Mutating a nanobody against Naegleria Enhancer of rudimentary homolog

The target is Enhancer of rudimentary homolog from Naegleria, or possibly one domain of it.

Target sequence: MSKGHSILLVQFEKSAQSRTYFDYESVSEMADGVCKLFERSLKKINSSKSKVQYSVADLHDWIDRLTDITCLTFKDAAYIPHDRDWIKKTVYNHLKKTVEKANKSNNNNN

Starting nanobody, numbered sequentially along the chain: QVQLVESGGGLVQAGGSLRLSCAASGFISSIIITHWYRQAPGKEREWVAAITTRGGYTHYADSVKGRFTISRDNAKNTVYLQMNSLKPEDTAVYYCNVLRFTSRPPGEQYWGQGTQVTVSA

Co-folded model of the target and the binder:
């Protein structure tokens, strides 16, 4: 129940004013949230499109450019901090699962 | 810097109730999580409850579920712990702790000085 509640702490730019945080119900929702934050940044570049295409490498490069990113997950009576590398792995696994589900739904053999 | 002041402790008979307060001042806009801990004499500090500032998510130790309620008054920057059906085992110094998001990951923790709760049989 209380397991897996996650707080994503992000500083987007050098300015301290760019610090914010997001609450998520689970690690899976946090991973999706990171992807959506990146997708939103891509939409600013490609303002005429409602959907964007990207690779995991694009996402990881974007995460590396963030001034700061940390995820806190609630486990065993504490919020446990997870660093940038853990977040990159977590979102990679999330995207991998998403692609695998989409391929199976379309009966597509990649 | 954040200052935390706990209040509301005291002596109460078993079955009674108390409401603890944790008032925060200073750089409070970046507080993301508030916890209550307690420590009985000769025992390790024990986590009791937590509340997130923005999302209102609450968490409780099994030993207090159903009896304690954590809540937040955003206008007063104060977190409360409503303690009902108190037992002698709840006797402890209760501490407020906050995590503040700063440039130093995962943030900085601040502690209050504690408030004594004594539950007599």
């Amino acid at each position: 129940m209380s397991k897996g509640h996650s707080i994503l702490l992000v500083q987007f730019e050098k300015s301290a004013q760019s610090r914010t945080y997001f609450d998520y119900e689970s690690v899976s929702e946090m991973a999706d949230g990171v992807c959506k934050l990146f997708e939103r940044s891509l939409k600013k570049i490609n303002s005429s499109k409602s959907k964007v295409q990207y690779s995991v490498a694009d996402l990881h490069d974007w995460i590396d450019r963030l001034t700061d990113i940390t995820c806190l997950t609630f486990k065993d009576a504490a919020y446990i901090p997870h660093d940038r590398d853990w977040i990159k792995k977590t979102v990679y696994n999330h995207l991998k699962k998403t692609v695998e589900k989409a391929n199976k739904s379309n009966n597509n053999n990649n | 810097q954040v200052q935390l002041v706990e209040s509301g402790g005291g002596l109460v008979q078993a079955g009674g109730s108390l409401r603890l307060s944790c008032a925060a001042s200073g750089f409070i806009s970046s507080i993301i999580i508030t916890h209550w801990y307690r420590q009985a004499p000769g025992k390790e500090r024990e986590w009791v409850a937590a509340i997130t500032t923005r999302g209102g998510y609450t968490h409780y130790a099994d030993s207090v579920k159903g009896r304690f309620t954590i809540s937040r008054d955003n206008a007063k920057n104060t977190v409360y712990l409503q303690m009902n059906s108190l037992k002698p085992e709840d006797t402890a110094v209760y501490y407020c702790n906050v995590l503040r998001f700063t440039s130093r990951p995962p943030g900085e923790q601040y502690w209050g000085q504690g408030t004594q709760v004594t539950v007599s049989a």

All structures and binding changes described here are computed predictions, not experimental observations.

Round 1 makes the mutations G55->L and Y57->G in the nanobody's CDR2 and S103->A in CDR3. The G55 backbone hydrogen-bonds to target D23, Y57 lies against target H5 and E25 and hydrogen-bonds to the latter, and S103 grazes target R19 and D68. The variant is a poorer predicted binder than the starting design, which remains the parent sequence, the best so far. The model cannot place it reliably, and the blame cannot be assigned to any one mutation.

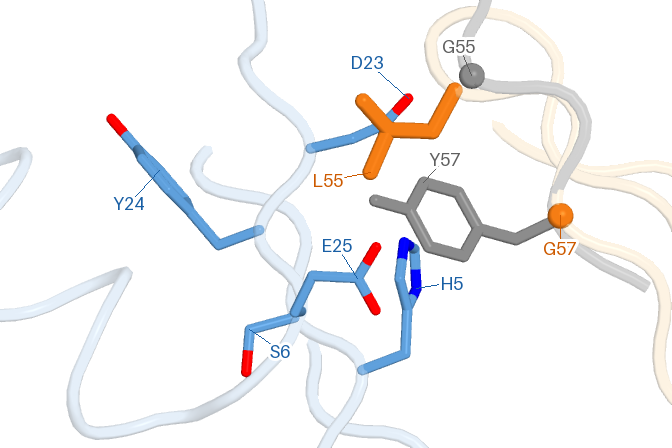
Y57->G and G55->L near target H5, D23 and E25, with the variant laid onto the parent's pose; old side chains are gray, new ones orange and target residues blue. Throughout, dashed lines are the polar contacts of just the one model drawn; the text counts only contacts that most of the models share.

Round 2 tries F101->V in CDR3, where the phenylalanine rests on target L9, R19 and T20. The result is inferior by the score and is dropped. No dependable pose emerges, but valine may simply be too short to cover this stretch of the target's strands.

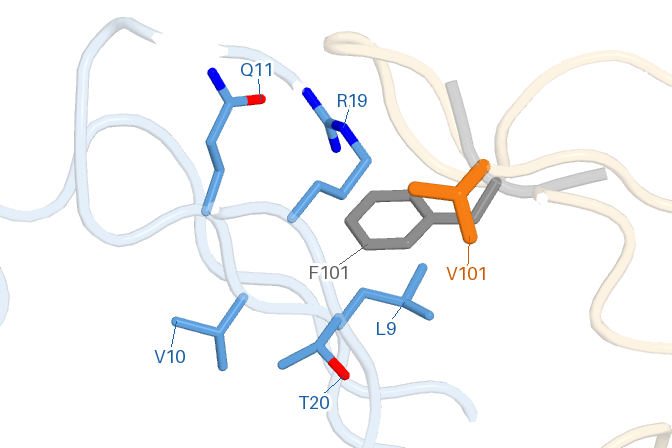
F101->V beside target L9, R19 and T20.

Round 3 combines F101->V with Y57->L and T102->Q. Besides the F101 contacts, this involves Y57's hold on target H5 and E25 and a light touch of T102 on target R19. This is a far poorer predicted binder, again with an uncertain placement. Since it falls further than the valine alone, one or both of the added mutations probably cost something too.

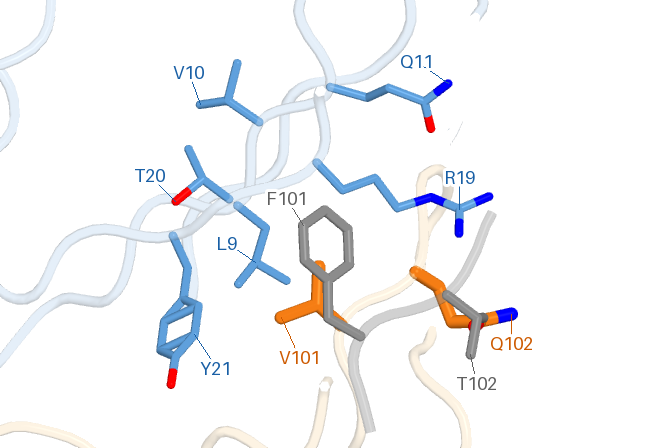
F101->V and T102->Q near target L9, R19, T20 and Y21, with the variant laid onto the parent's pose.

Round 4 makes G107->A, at a CDR3 glycine with no lasting contact to the target. By the score it is inferior, so the parent sequence stands. The alanine finds no steady partner either, but contacts shift elsewhere. Nanobody H35 settles on target Y79, and nanobody R54 adds hydrogen bonds to target T20 and Y21. Meanwhile G55 loses its bond to target D23, and H59 stops packing on target S2 and Y79. That exchange may be unfavorable on balance.

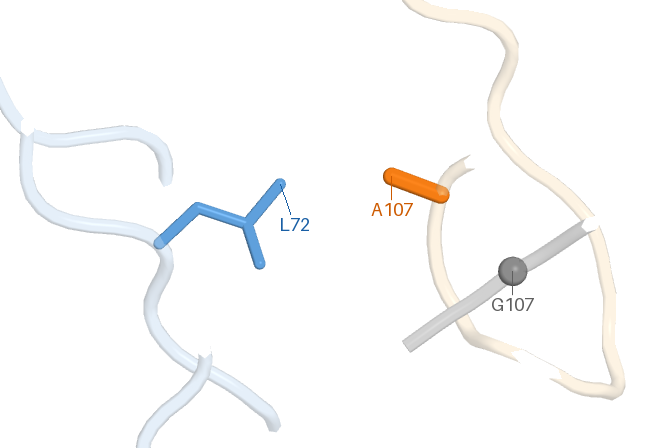
G107->A with target L72.

Round 5 brings I32->V in CDR1 together with F101->L and P106->M in CDR3. In the parent, I32 sits on target L9 and Y21, F101 on target L9, R19 and T20, and P106 on target P81. The combination is a poorer predicted binder and is set aside. Its pose is unresolved. Two hydrophobic side chains shrink while the loop loses a rigid proline, and these effects cannot be separated.

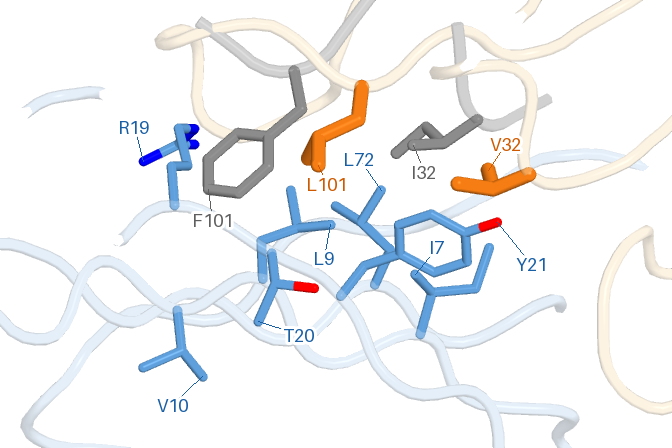
F101->L and I32->V among target I7, L9, R19, T20 and Y21.

Round 6 tests Y57->K, T102->G and S103->E. Y57 packs against target H5 and E25 and hydrogen-bonds to E25, while T102 and S103 only skim target R19, with S103 also near D68. The variant is a better predicted binder, and all three mutations enter the parent sequence.

The new contacts are faint: K57 brushes target E25, and G102 and E103 brush target R19. The bond from G55 to target D23 and the packing of H59 on target S2 both disappear. Lysine near a glutamate and glutamate near an arginine suggest better charge matching, and glycine may let CDR3 bend more easily, but no single mutation can take the credit.

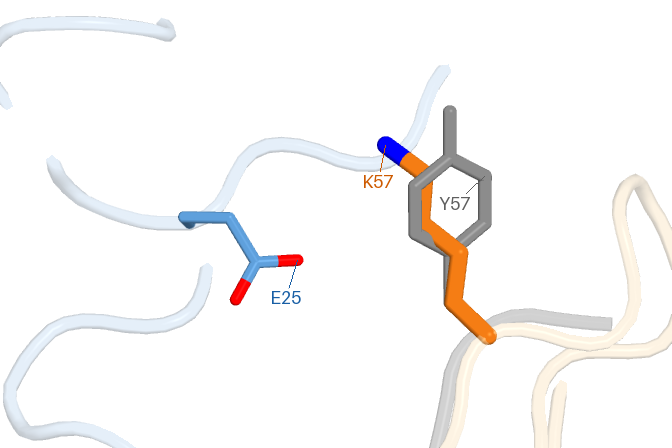
Y57->K near target E25, with the old binder laid onto the new pose.

Round 7 follows with G102->N, replacing the glycine that just reaches target R19. The score marks this as far inferior, and the glycine stays. N102 makes a backbone hydrogen bond to R19, so the contacts do not explain the drop. Perhaps the loop needs a backbone shape here that glycine adopts most easily.

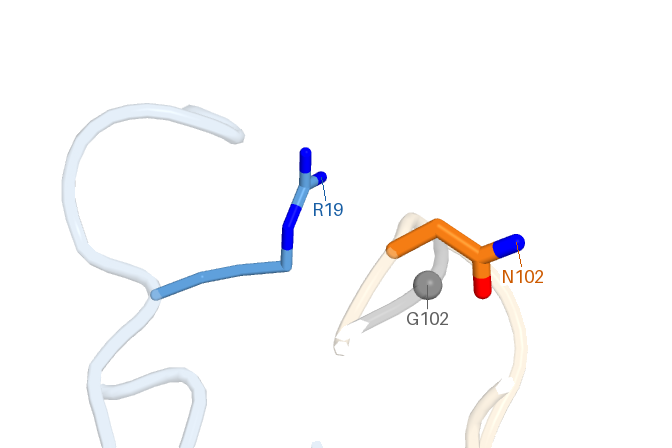
G102->N next to target R19.

Round 8 makes T53->L in CDR2, where the threonine is in marginal contact with target Y21. A poorer predicted binder results, and T53 is kept. The leucine has no consistent contact with the target, so it seems to add greasy bulk without finding a surface to bury it against.

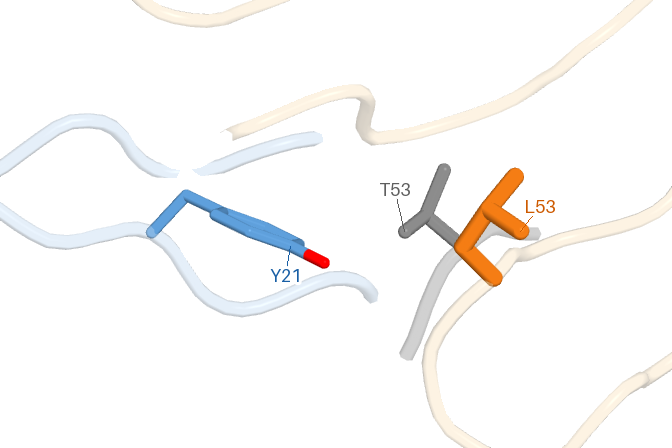
T53->L near target Y21.

Round 9 returns to G107->A, now in the parent carrying K57, G102 and E103. The glycine still has no regular target partner. This time the mutation is superior by the score, and it joins the parent sequence. A107 lightly touches target L9 and L72, while nanobody P106 leaves target P81. The earlier mutations may have repositioned CDR3 so that a methyl group can reach these leucines. The same substitution can have opposite predicted effects in different backgrounds.

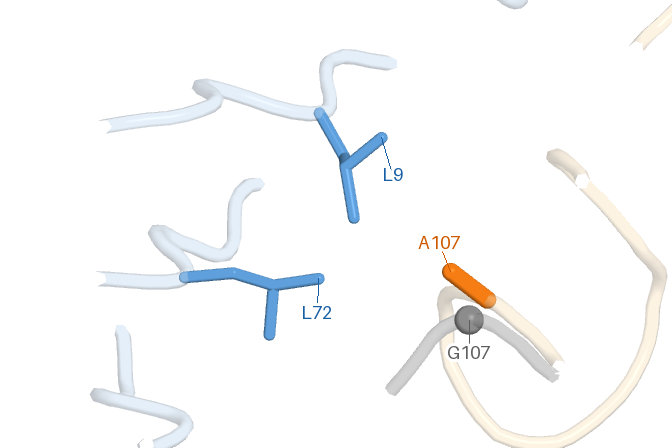
G107->A near target L9 and L72.

Round 10 tries F101->L by itself, at the phenylalanine covering target L9, R19 and T20. The variant is a better predicted binder and becomes the parent sequence. L101 keeps R19 and T20 and exchanges L9 for target Y21. Nanobody P106 also gains a backbone hydrogen bond to target R19 and nestles against L72.

Leucine reaches further than valine but takes less room than phenylalanine, which may let the loop sit closer to the strands. Its poor showing in round 5 came with two other mutations and an earlier parent.

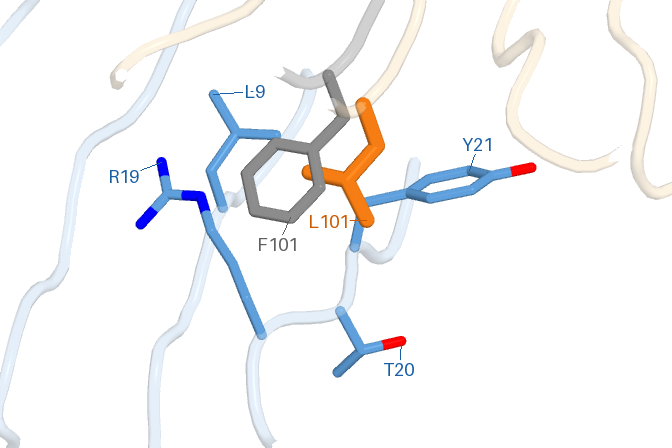
F101->L beside target L9, R19, T20 and Y21.

Round 11 makes S30->N at a CDR1 position that stays clear of the target. The score is about level, and the parent keeps its serine. Asparagine makes no lasting contact either, as might be expected when one small polar residue replaces another outside the interface.

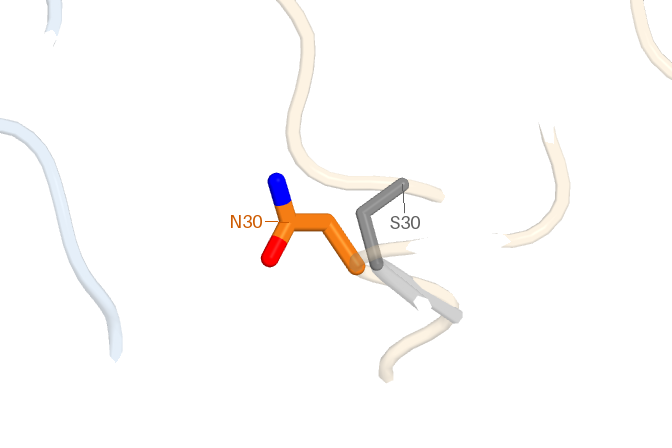
S30->N, with no target residue close enough to draw.

Round 12 combines I32->T, K57->N and G102->I. I32 now rests on target I7 and Y21, while K57 and G102 graze target E25 and R19 respectively. The outcome is a far poorer predicted binder, and none of the three is kept. The model finds no convincing pose. A polar group on a hydrophobic patch, a lost positive charge and a branched residue in place of glycine are all plausible causes.

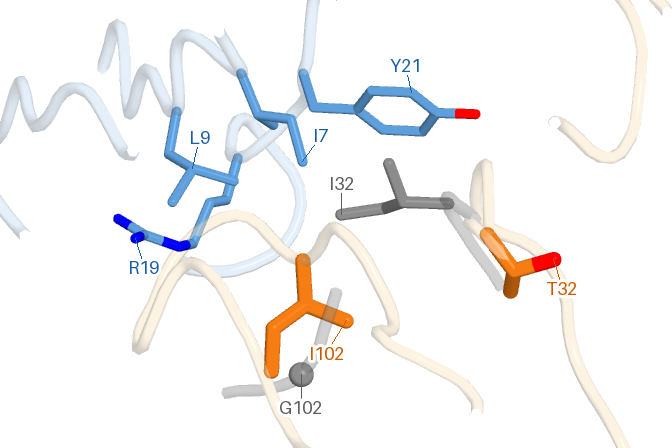
I32->T and G102->I near target I7, L9, R19 and Y21, with the variant laid onto the parent's pose.

Round 13 tests G55->S. This CDR2 glycine once bonded to target D23 but has no steady contact in the current parent. The variant is an about equally good predicted binder, and the parent is unchanged. Serine does not engage the target either, so the position appears to tolerate a small side chain without profiting from it.

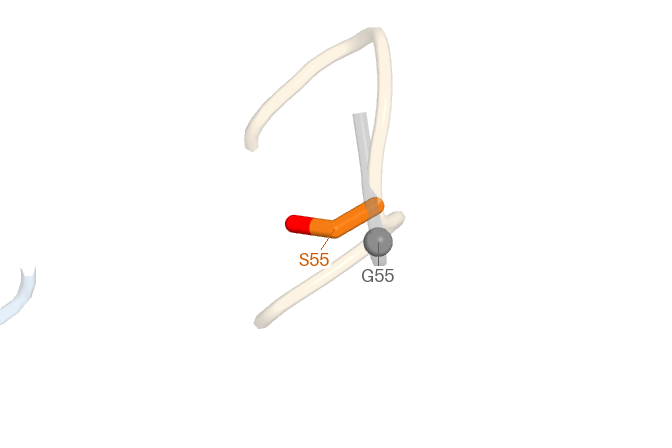
G55->S, with no target residue within drawing range.

Round 14 makes A107->N, changing the alanine at the edge of target L9 and L72. It proves inferior by the score, so alanine stays. N107 hydrogen-bonds to target R19, nanobody I33 picks up target I7 and Y79, and K57 meets target H5. However, nanobody H35 loses its packing on target F74 and Y79 and its hydrogen bond to Y79. The larger, polar residue seems to shift the binder, giving up more than it gains.

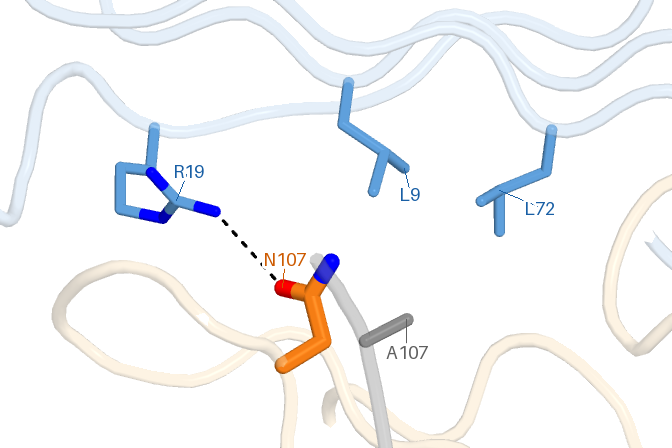
A107->N among target L9, R19 and L72.

Round 15 introduces I32->L, I33->R and R54->N. The isoleucines cover target I7 and Y21 (I32) and M1 (I33), while R54 lies along target Y21 and hydrogen-bonds to it, including to its backbone. This variant is far inferior by the score and is discarded. It has no trustworthy pose. Putting a charge at a hydrophobic contact and shortening the arginine could both hurt, though neither is tested alone.

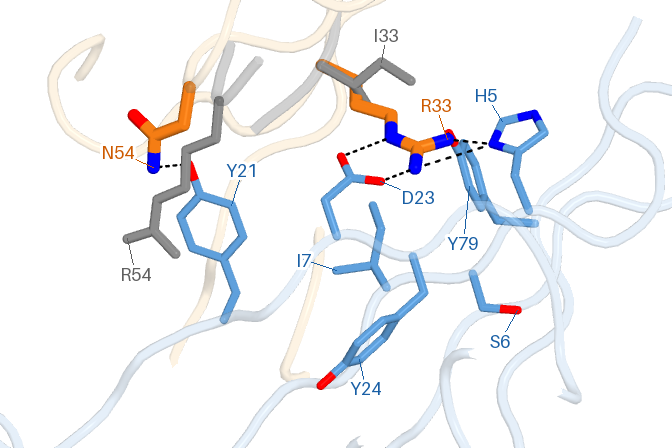
I33->R and R54->N near target I7, Y21, D23 and Y79.

Round 16 tries K57->R, where the lysine makes only glancing contact with target E25. The score hardly moves, and lysine remains in the parent. R57 forms salt bridges with target D23 and E25, while nanobody P105 loses its packing on target R19. The two changes may cancel, or the salt bridges may be worth little, as is common where water competes for the charges.

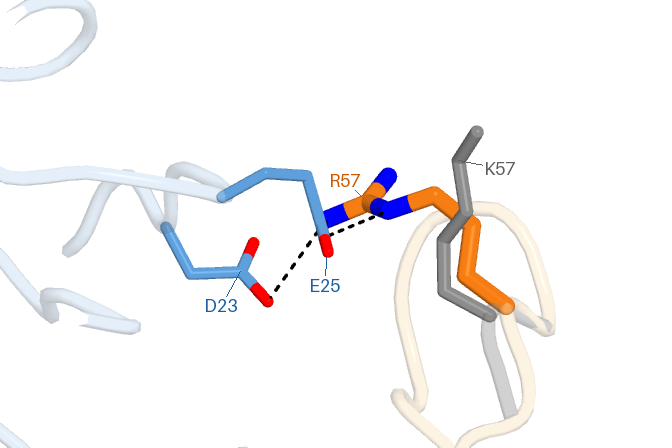
K57->R beside target D23 and E25.

Round 17 makes P105->T, at a CDR3 proline that leans on target R19. The variant is a poorer predicted binder and is not carried forward. Threonine only skims R19, and neighboring P106 comes off target L72. The proline ring probably both supplies a packing surface and holds the loop in a shape that positions P106.

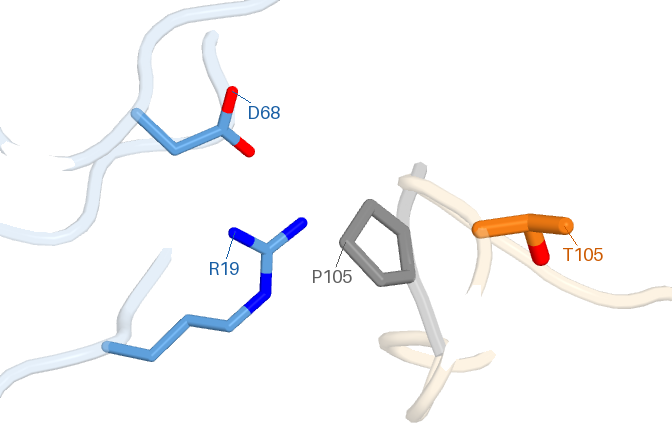
P105->T near target R19 and D68.

Round 18 isolates I32->L, at the CDR1 residue lying across target I7 and Y21. By the score the result is far inferior, and isoleucine is retained. L32 keeps Y21 but loses I7. Although nanobody L101 gains target L9, H35 slips off target F74, P105 off R19 and P106 off L72. Leucine has the same atoms as isoleucine but branches further from the backbone, so shape seems to matter here, with a local misfit spreading across the interface.

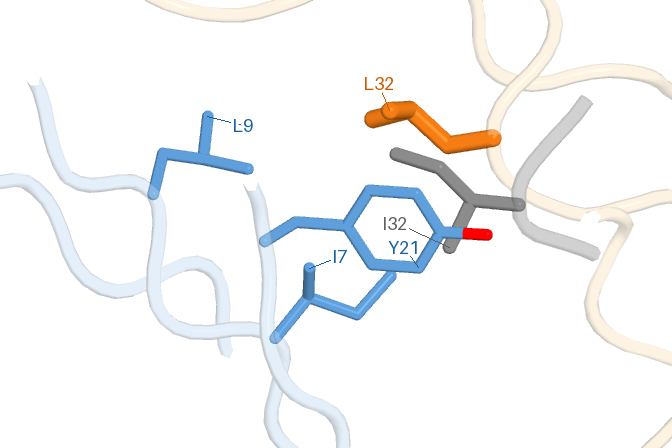
I32->L among target I7, L9 and Y21.

Round 19 combines I32->T, L99->M and P106->S. I32 contacts target I7 and Y21, L99 in CDR3 rests on target Y79, and P106 packs against target T70 and L72 while its backbone bonds to R19. This is a far poorer predicted binder, so the parent stands. No pose can be assigned with confidence. Two hydrophobic contacts turn polar at once, which may explain the fall, but the individual costs are unknown.

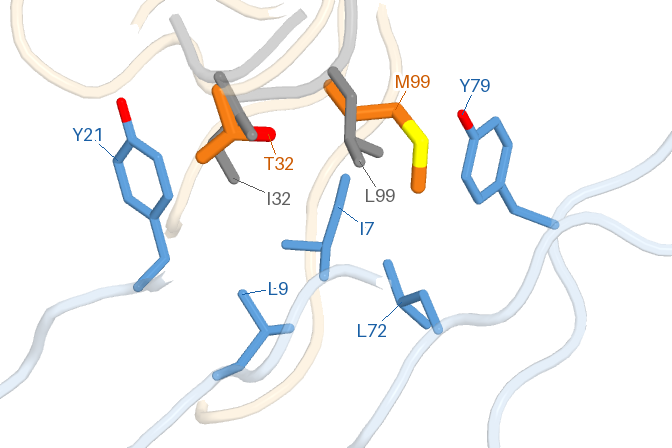
I32->T and L99->M near target I7, Y21 and Y79, with the variant laid onto the parent's pose.

The best design overall is the parent sequence from round 10, carrying Y57->K, F101->L, T102->G, S103->E and G107->A. It is a far better predicted binder than the starting nanobody, and its interface is modelled with confidence.

Final sequence: QVQLVESGGGLVQAGGSLRLSCAASGFISSIIITHWYRQAPGKEREWVAAITTRGGKTHYADSVKGRFTISRDNAKNTVYLQMNSLKPEDTAVYYCNVLRLGERPPAEQYWGQGTQVTVSA

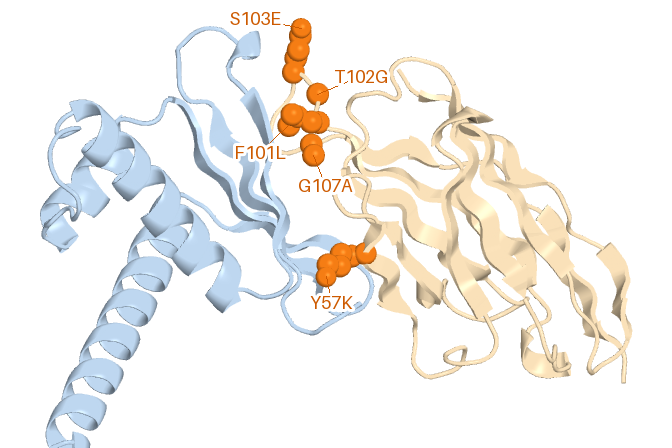
The final complex, with the target in pale blue, the nanobody in pale orange and side chains that differ from the start as orange spheres.

For this target, the predictions favor close-fitting hydrophobic side chains laid across its strands. Nanobody position 32 does best as isoleucine, on target I7 and Y21, and every variant that changes it fares worse. Position 101 favors leucine, on target R19, T20 and Y21, at least once the surrounding CDR3 mutations are present. Prolines at 105 and 106 hold target R19, T70 and L72, supported by glycine at 102 and, in this background, a small alanine at 107.

The rest of the modelled interface is less directly tested. Nanobody R54 packs on and hydrogen-bonds to target Y21. H35, Y37, W47 and L99 cover the patch formed by target F74, A77 and Y79, while I33, W47 and H59 meet the target's N-terminus, with H59 also bonding to E25. Position 57 accepts lysine or arginine near target E25, and glutamate at 103 is a plausible partner for target R19. Positions 30 and 55 tolerate the small polar substitutions tried there individually.

The predictions argue against reshaping I32, shortening 101 to valine, replacing P105, or putting leucine at 53 or asparagine at 102 or 107. An extra hydrogen bond or salt bridge is no guarantee of better predicted binding here, particularly when it comes at the expense of existing packing.